Design review of a minibinder against the acetyltransferase YdaF

The site on the putative ribosomal N-acetyltransferase YdaF from Micrococcales posed a mixed chemical problem. A strand offered backbone hydrogen bonds and a few nonpolar side chains, a nearby helix offered a tryptophan, and charged residues, many of them acidic, lay around both. A binder had to cover the nonpolar surface without leaving polar groups cut off from water and unpaired.

Target sequence: METVALITERLVLRAPTSADVEAIEAACQDPEIPRWTTVPSPYTRADAEDFVRLVEGWWADGKETVWGIFADGRLIGMIGLHDIEDHHTGGHAEIGFWVVASARGKGYILEAARAVIDWGFAELGLVRITWRAVAGNVPSARTARALGFRYEGLQRQALTSPRGRDDGWFAGLLPSDDRTPVDWPVL

Starting design, a 91-residue minibinder: MEYRFEMPDLDDPEAYAIVEADEEITIDIVTYYYYDEGEPKETRLVARKYRPGVFVVNLPGHPDLKPEVLERLAKIVRRAAARLEEERRRR

Structure prediction before any mutation:
Amino acid sequence: METVALITERLVLRAPTSADVEAIEAACQDPEIPRWTTVPSPYTRADAEDFVRLVEGWWADGKETVWGIFADGRLIGMIGLHDIEDHHTGGHAEIGFWVVASARGKGYILEAARAVIDWGFAELGLVRITWRAVAGNVPSARTARALGFRYEGLQRQALTSPRGRDDGWFAGLLPSDDRTPVDWPVL
Amino acid sequence: MEYRFEMPDLDDPEAYAIVEADEEITIDIVTYYYYDEGEPKETRLVARKYRPGVFVVNLPGHPDLKPEVLERLAKIVRRAAARLEEERRRR
């Protein structure tokens, strides 16, 4: 599919390009990002270059939609819909995101994710969005709960990264949900 | 409603945007070549209001939407949306 930009009150969400390689490399030096995600560590310029090239192909093939999160032209994070399933009974995707330390706690990721979720339900015909994270990633879990995701459980050794396997927390959101946050047993 | 905005982030200092705003915000980016070519170029973008405060801009057929231009367009969209909201409150 062709790329889309999402414009919110404070943010521009747009696909990263080769012009963003230095900003991506710099943002991904934050050790908390690879600790909780599949982002490589140590993160290199070649990793950023490969990522930007892959994103172009993923958009084109409709496999993943990936946006850089920009506040006043500055890259502050990444958000996307991954593993997009197109099915005649309705599609599925997984939401994933990270935010740089300097931009955390400002509601940016909630603002970005609401736009992406609404777009995914409306434009991709998704009947479910899955959130998952390494068990113990409380900031990501609080974000998912605030977005109205419903906790579904812990899966032992379910997640892989360059550093090995981890237990995973899983949650889901449906288009029919009212998105009022509900309590999660793990938070 | 129609608004005109300068577009200093383009390589054409006479470039401007005409914005028509209703349920959708249509942006016509008009560039004007210097006198030796004489003809303005027009590039049309549509920013659709998706929900309060969120707009979708489809980027098909735009050969060179640089990050600076998109940041400028985002400011234009937000200004147009604010003016529309203010006018609706006065009615």
């Amino acid at each position: 599919m062709e790329t889309v930009a999402l414009i919110t009150e404070r943010l521009v969400l747009r696909a990263p390009t080769s012009a963003d390689v230095e900003a991506i490399e710099a943002a991904c030096q934050d050790p908390e990002i690879p600790r909780w995600t599949t982002v490589p560590s140590p993160y290199t310029r070649a990793d950023a270059e490969d990522f930007v090239r892959l994103v172009e192909g993923w958009w084109a093939d409709g496999k993943e939609t990936v946006w850089g999160i920009f506040a006043d032209g500055r890259l502050i994070g990444m958000i996307g819909l991954h593993d997009i399933e197109d099915h005649h009974t309705g599609g599925h995707a997984e939401i994933g995101f990270w935010v740089v330390a300097s931009a955390r706690g400002k509601g940016y990721i909630l603002e970005a994710a609401r736009a992406v979720i609404d777009w995914g339900f409306a434009e991709l015909g998704l009947v479910r969005i899955t959130w998952r994270a390494v068990a113990g990633n409380v900031p990501s879990a609080r974000t998912a709960r605030a977005l109205g995701f419903r906790y579904e459980g812990l899966q032992r050794q379910a997640l892989t990264s360059p550093r090995g396997r981890d237990d995973g927390w899983f949650a889901g959101l449906l288009p029919s949900d009212d998105r009022t946050p509900v309590d999660w047993p793990v938070l | 409603m129609e608004y005109r905005f300068e577009m200093p982030d383009l390589d054409d200092p006479e470039a401007y945007a005409i914005v028509e705003a209703d349920e959708e915000i249509t942006i016509d980016i008009v560039t004007y070549y210097y006198y030796d070519e004489g003809e303005p170029k027009e590039t049309r973008l549509v920013a659709r209001k998706y929900r309060p405060g969120v707009f979708v801009v489809n980027l098909p057929g735009h050969p060179d939407l640089k990050p600076e231009v998109l940041e400028r367009l985002a400011k234009i969209v937000r200004r147009a949306a604010a003016r529309l909201e203010e006018e609706r409150r006065r009615r």

All structures and binding outcomes here were computed, and none was checked by experiment. Every change was in the binder, and each trial was built on, and compared with, the best design so far.

Trial 1. Arg48Tyr/Val57Phe altered the binder's fourth and fifth strands. Arg48 had grazed target Glu123, while Val57 had paired its backbone with target Ala5 and rested against Ile7. The changes were expected to leave affinity about intact, and were not kept. Tyr48 found no lasting partner, and Phe57 preserved both of the valine's interactions, although some packing on target Ile7, Val12 and Trp119 was lost elsewhere. The larger ring appeared to be tolerated in this pairing.

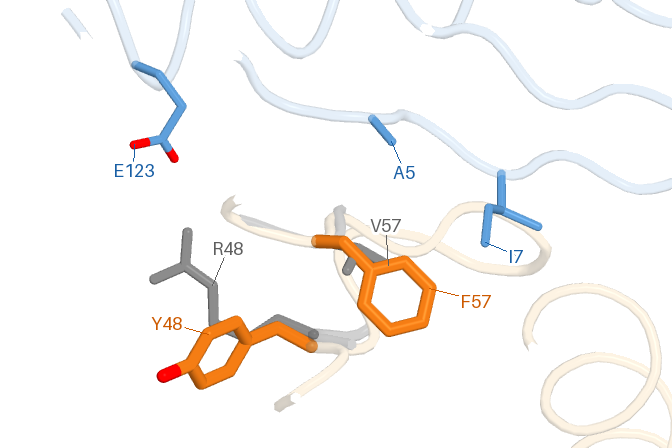
Arg48Tyr/Val57Phe is shown with target Ala5, Ile7 and Glu123, with old side chains in gray, new ones in orange and target residues in blue. These views use one predicted model apiece and draw its polar contacts as dashes; only those that persist from model to model count as bonds in the text.

Trial 2. Asn58Thr/Ala74Arg replaced a fifth-strand asparagine that had brushed target Thr3 and Val4, and an alanine in the binder's first helix that had sat against target Ile7. The variant was predicted to come out far behind the starting design. Thr58 remained peripheral, but Arg74 spread over target Ile7 and Glu9 through Val12, hydrogen bonding to the Glu9 backbone. Binder Pro67, Leu70 and Glu71 each lost some packing, suggesting that the arginine disturbed the seating of the helix, though neither change was tested alone.

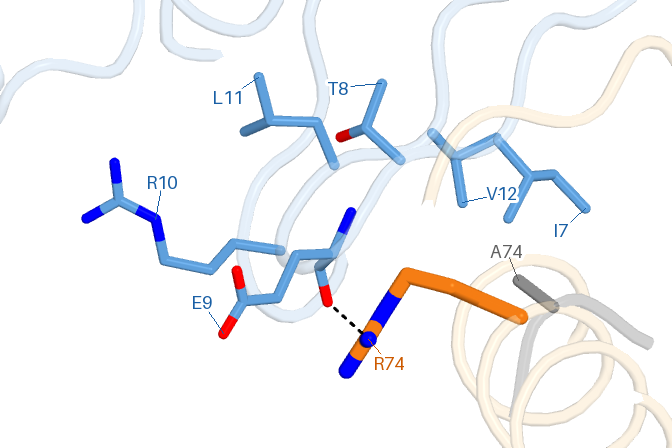
Ala74Arg is shown with the target stretch from Ile7 to Val12.

Trial 3. Tyr50Leu changed a fourth-strand residue whose ring had lain against Ala122 and Glu123 of the target helix. With this change the starting design was outperformed as a predicted binder, and Leu50 was carried forward. The leucine settled against target Asp118 and Trp119, and binder Val54 gained contact with target Thr8. Binder Arg51 was also no longer near the like-charged target Arg179. The gain probably came from a better fit one turn along the target helix.

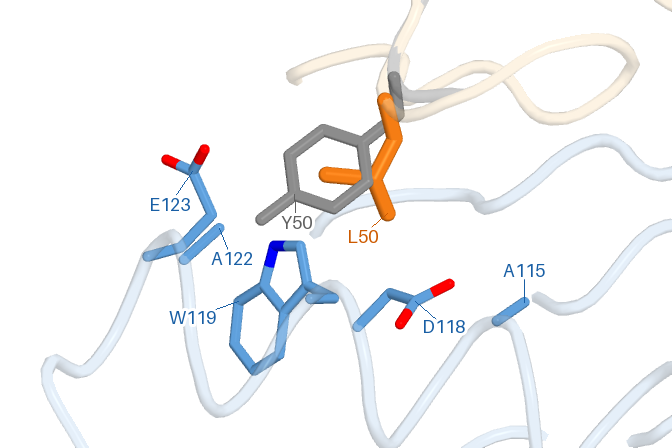
Tyr50Leu is shown with target Asp118, Trp119, Ala122 and Glu123.

Trial 4. Asn58Asp put a negative charge on the fifth strand, where the asparagine had only skimmed target Thr3 and Val4. Computed affinity roughly matched that of the best design so far, and Asn58 stayed. The aspartate made the same faint contacts, so this position seemed too lightly engaged for the charge to matter.

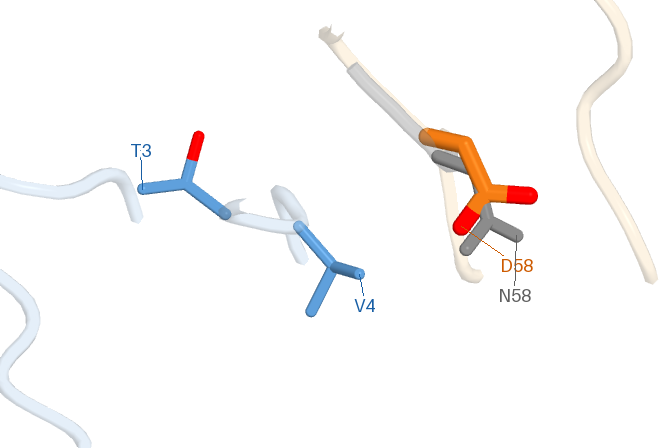
Asn58Asp is shown with target Thr3 and Val4.

Trial 5. Arg78Thr shortened a helix residue that had lain against target Ile7 and Glu9 and hydrogen bonded to the backbone of Thr8, Glu9 and Leu11. Under this change the modelled interface became weaker, so Arg78 was retained. Threonine scarcely reached target Ile7 and Thr8, and the hydrogen bonds were gone. Arginine's length and multiple donors probably suited the backbone carbonyls of this target loop.

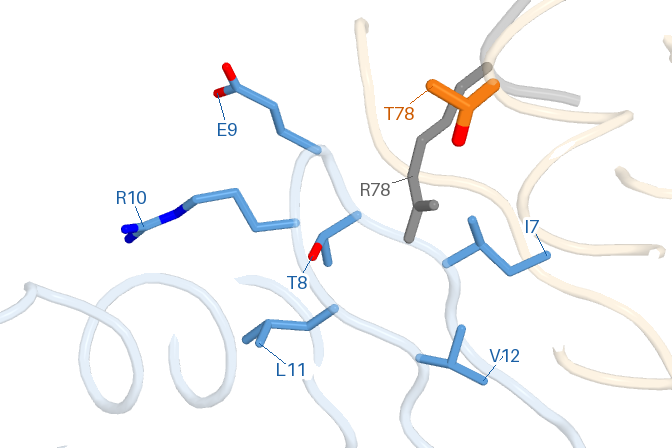
Arg78Thr is shown with target Ile7, Thr8, Glu9 and Leu11.

Trial 6. Leu50Arg/Leu59His replaced the leucine against target Asp118 and Trp119, and a loop leucine that had covered target Ala5 and paired its backbone with Thr3. The computed verdict was roughly neutral for binding, and neither change was kept. Arg50 stayed against target Asp118 and formed a salt bridge with Glu123. His59 gave up the loop's interactions for a glancing contact with target Glu2, while binder Val57 picked up packing on target Ala5 and Ile7. Gains and losses may have cancelled.

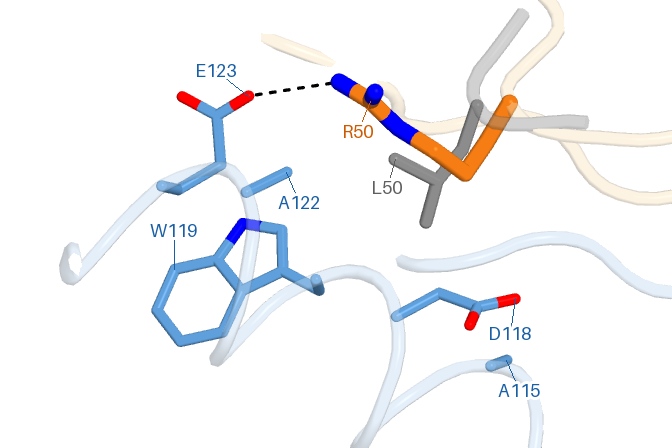
Leu50Arg is shown with target Asp118, Trp119 and Glu123.

Trial 7. Leu50Asp/Ala74Arg introduced charges where the leucine had met target Asp118 and Trp119 and the alanine had met Ile7. The pair was expected to lower affinity greatly, and was dropped. Asp50 lost the leucine's packing and sat near the like-charged target Glu123. Arg74 again spread across the target loop, as binder Pro67 and Glu71 lost their packing on target Arg14 and Val12 respectively. Repulsion and crowding were both plausible causes, but their shares could not be separated.

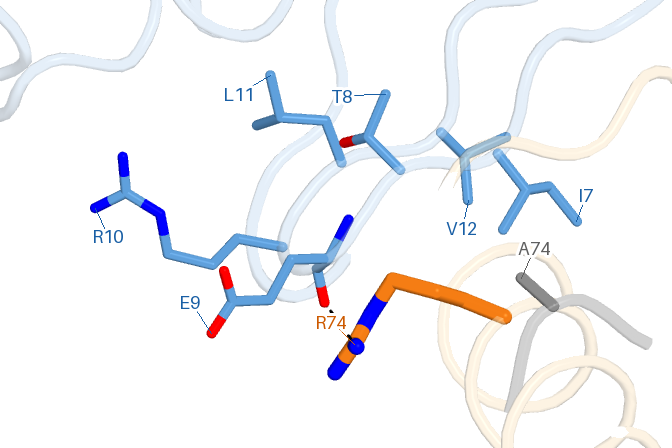
Ala74Arg is shown with target Ile7, Glu9, Arg10, Leu11 and Val12.

Trial 8. Leu50Ile moved the branch point of the side chain lying against target Asp118 and Trp119. It was predicted to come out about level with the best design so far, which kept its leucine. Isoleucine reached the same target residues, although binder Val54 lost touch with target Thr8. The exact branching apparently mattered little here.

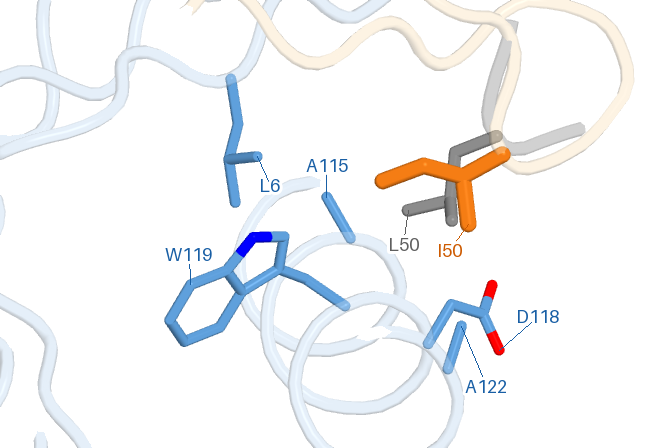
Leu50Ile is shown with target Leu6, Ala115, Asp118, Trp119 and Ala122.

Trial 9. Arg48Lys exchanged basic residues on the fourth strand, where the arginine by now formed a salt bridge with target Glu123. The best design so far was approximately matched as a predicted binder, and stayed unchanged. Lysine kept the salt bridge, suggesting that either flexible, positive side chain could serve beside this acid.

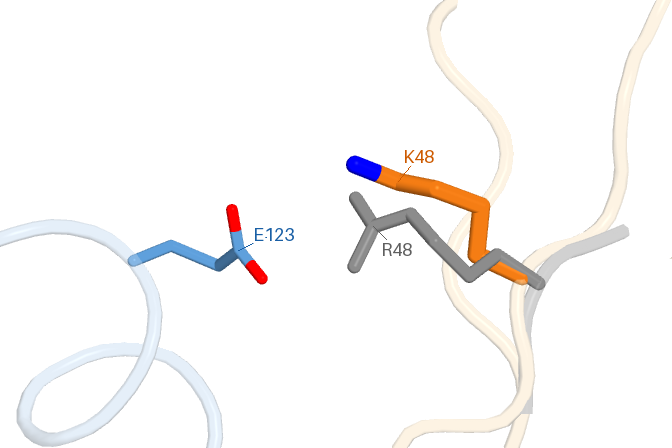
Arg48Lys is shown with target Glu123.

Trial 10. Val57Tyr enlarged a fifth-strand residue whose steady interaction at this stage was its backbone pairing with target Ala5. Predicted affinity fell sharply relative to the best design so far, and valine was retained. Tyr57 kept the pairing and added contact with target Ile7, so the contacts did not explain the loss. Since phenylalanine had been tolerated in trial 1, albeit in a different background, a poorly accommodated hydroxyl was one possibility.

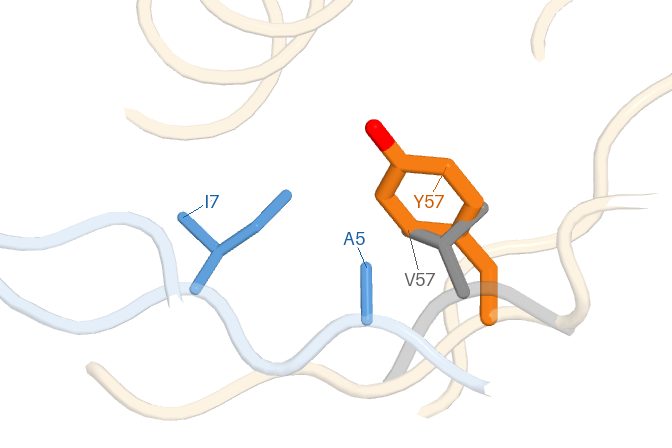
Val57Tyr is shown with target Ala5 and Ile7.

Trial 11. Glu2Asp/Pro60Ala changed the binder's own Glu2, a first-strand residue with no lasting target contact, and a loop proline that had just reached the target's Glu2. Under these changes the modelled interface became stronger, and both were carried forward. Binder Asp2 remained unengaged, whereas Ala60 rested against target Glu2 and binder Val57 regained contact with target Ile7. Removing the proline's constraint may have let the loop settle, but neither change was isolated.

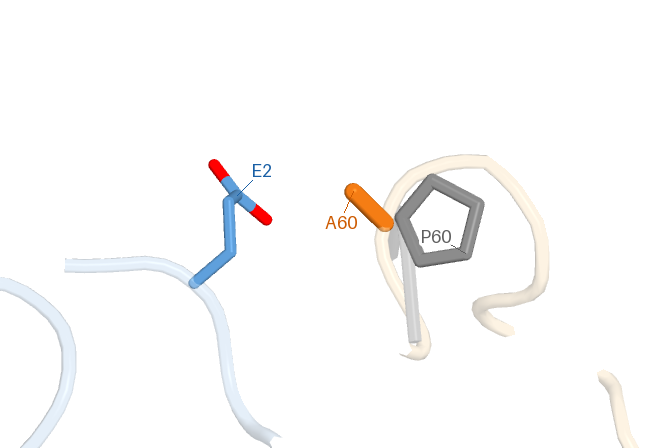
Pro60Ala is shown with target Glu2.

Trial 12. Leu50His placed a polar ring where leucine had contacted target Asp118 and Trp119. The predicted effect on binding was about neutral, and Leu50 stayed. Histidine covered the same residues and hydrogen bonded to the Asp118 backbone, while binder Val54 lost contact with target Ala115. The new bond may only have offset that loss and the cost of shielding a polar group from water.

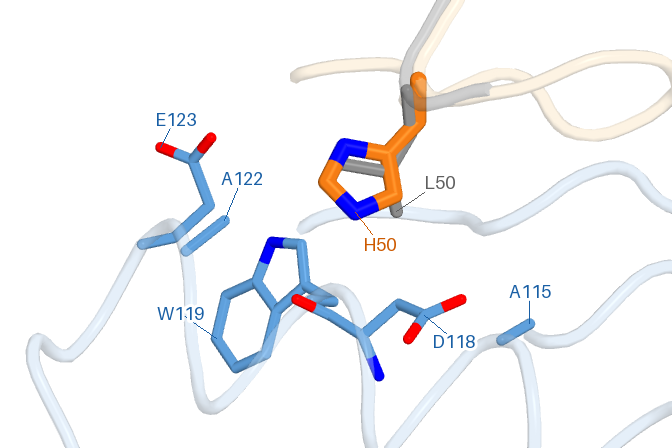
Leu50His is shown with target Ala115, Asp118 and Trp119.

Trial 13. Glu71Arg reversed the charge of a helix residue that had lain against target Val12 and Gly73 and hydrogen bonded to the Gly73 backbone. The change was expected to lower affinity, and was not kept. Arg71 merely brushed target Asp72 and Gly73, and binder Arg78 lost its packing on target Ile7, although binder Leu73 gained some there. The arginine seemed to surrender the glutamate's interactions without earning a salt bridge in return.

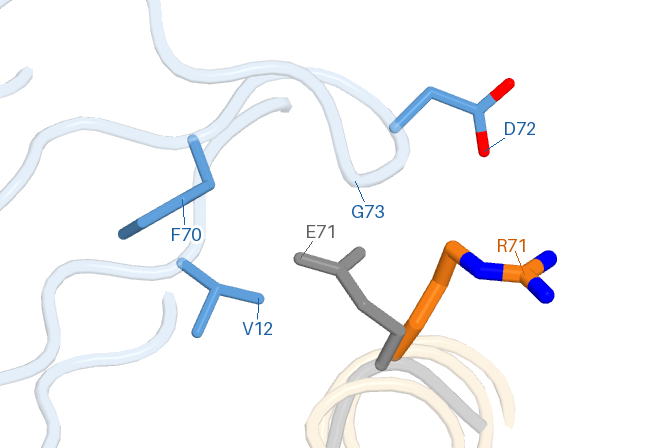
Glu71Arg is shown with target Val12, Phe70, Asp72 and Gly73.

Trial 14. Ala74Trp put a large aromatic side chain on the helix where alanine had faced target Ile7. It was predicted to finish far behind the best design so far, and Ala74 remained. Trp74 contacted target Ile7, Glu9, Arg10 and Val12 and hydrogen bonded to the loop backbone, but binder Val57, Pro67 and Leu70 each lost packing. As in the arginine variants, new local contacts came with losses along the helix, which suggested that close seating required a small residue.

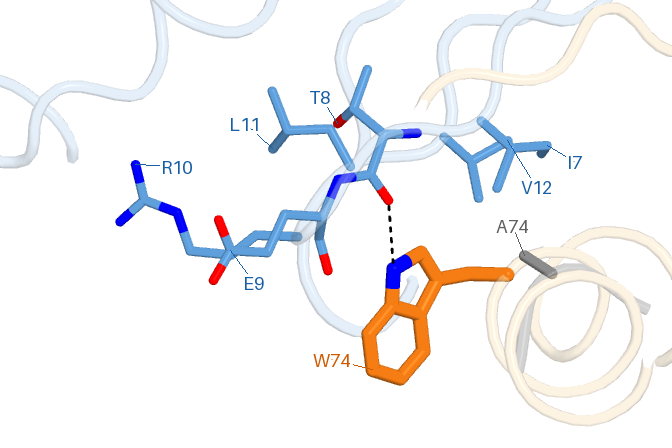
Ala74Trp is shown with the target stretch from Ile7 to Val12.

Trial 15. Val57Tyr was tried in the design carrying Glu2Asp/Pro60Ala, where the valine both paired with target Ala5 and touched Ile7. The best design so far remained the better predicted binder. Tyrosine preserved both interactions, but binder Val77 lost contact with target Ile7. That contact had also vanished without a net penalty in trial 1, so the hydroxyl remained a possible but unproven cause.

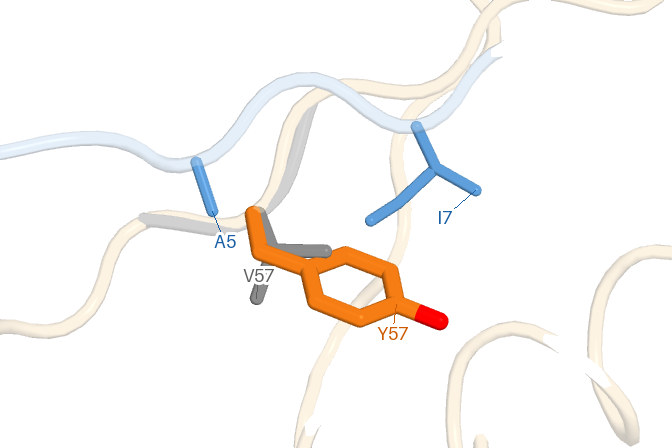
Val57Tyr is shown beside target Ala5 and Ile7.

Trial 16. Asp28Ile replaced an acid on the third strand that had made no consistent contact with the target. Predicted affinity rose greatly relative to the best design so far, and Ile28 was carried forward. It did not engage the target either, and binder Val57 lost its packing on target Ile7, so the contacts offered no explanation. Isoleucine favors strands much more than aspartate does, and may have stabilized the binder's own sheet.

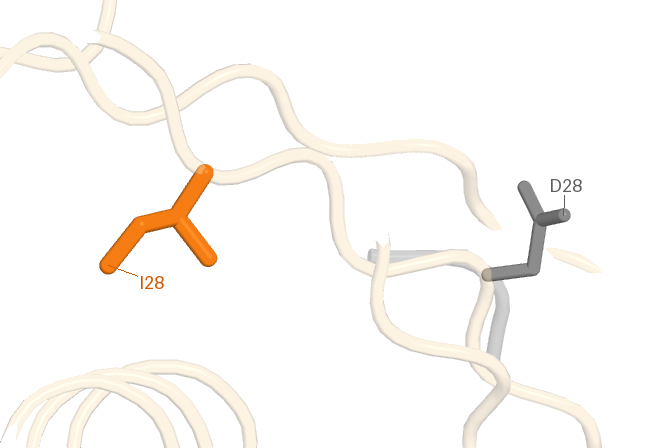
Asp28Ile is shown with the old binder laid onto the new pose and no target residue close enough to draw.

Trial 17. Glu71Lys put a positive charge in place of the helix glutamate that had touched target Val12 and bonded to the Gly73 backbone. The modelled interface became neither clearly stronger nor weaker, and Glu71 was kept. Lys71 lost those interactions but lay against target Asp72, which formed a salt bridge with binder Lys75. That pairing, absent with arginine at position 71, may have supplied the compensation.

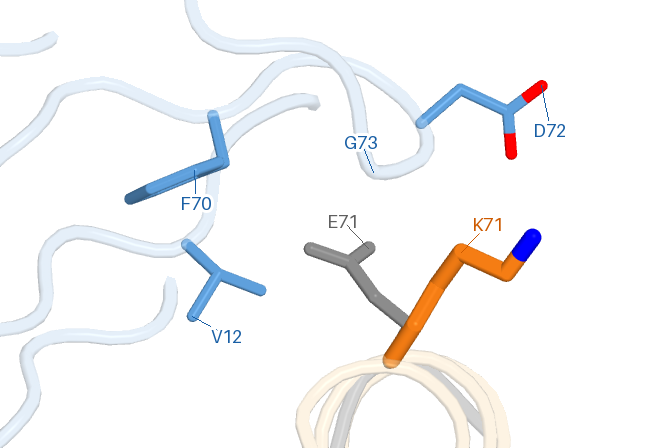
Glu71Lys is shown with target Val12, Phe70, Asp72 and Gly73.

The best design overall came from trial 16 and carried Glu2Asp/Asp28Ile/Tyr50Leu/Pro60Ala. It ranked far above the start as a predicted binder, and its interface was modelled with confidence.

Final sequence: MDYRFEMPDLDDPEAYAIVEADEEITIIIVTYYYYDEGEPKETRLVARKLRPGVFVVNLAGHPDLKPEVLERLAKIVRRAAARLEEERRRR

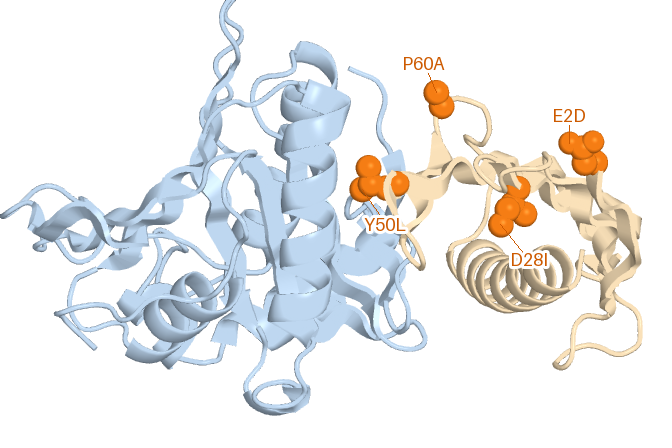
The final complex is shown with the target in pale blue, the binder in pale orange and the side chains that differ from the start as orange spheres.

Against this target, the predictions favored a binder that paired with the exposed strand and laid a helix closely alongside it. Binder Phe55, Val57 and Leu59 supplied backbone hydrogen bonds to target Ile7, Ala5 and Thr3, while the nonpolar Val54 and Val56 covered target Ala115, Val4, Leu6 and Trp119. On the binder helix, Pro67, Leu70, Ala74 and Val77 covered target Arg14, Val12 and Ile7. Position 78 did better with arginine, whose donors reached the target loop backbone, and position 71 accepted glutamate or lysine.

Facing the target helix, the predictions favored leucine, isoleucine or histidine at binder position 50, against target Asp118 and Trp119, with binder Arg51 pairing with Asp118. They also favored isoleucine at position 28, away from the interface, and alanine at 60 together with aspartate at 2. The binder residues they disfavored were bulky ones at 74, tyrosine at 50 or 57, threonine at 78, arginine at 71 and, less certainly, an acid at 50 beside the target's own acids.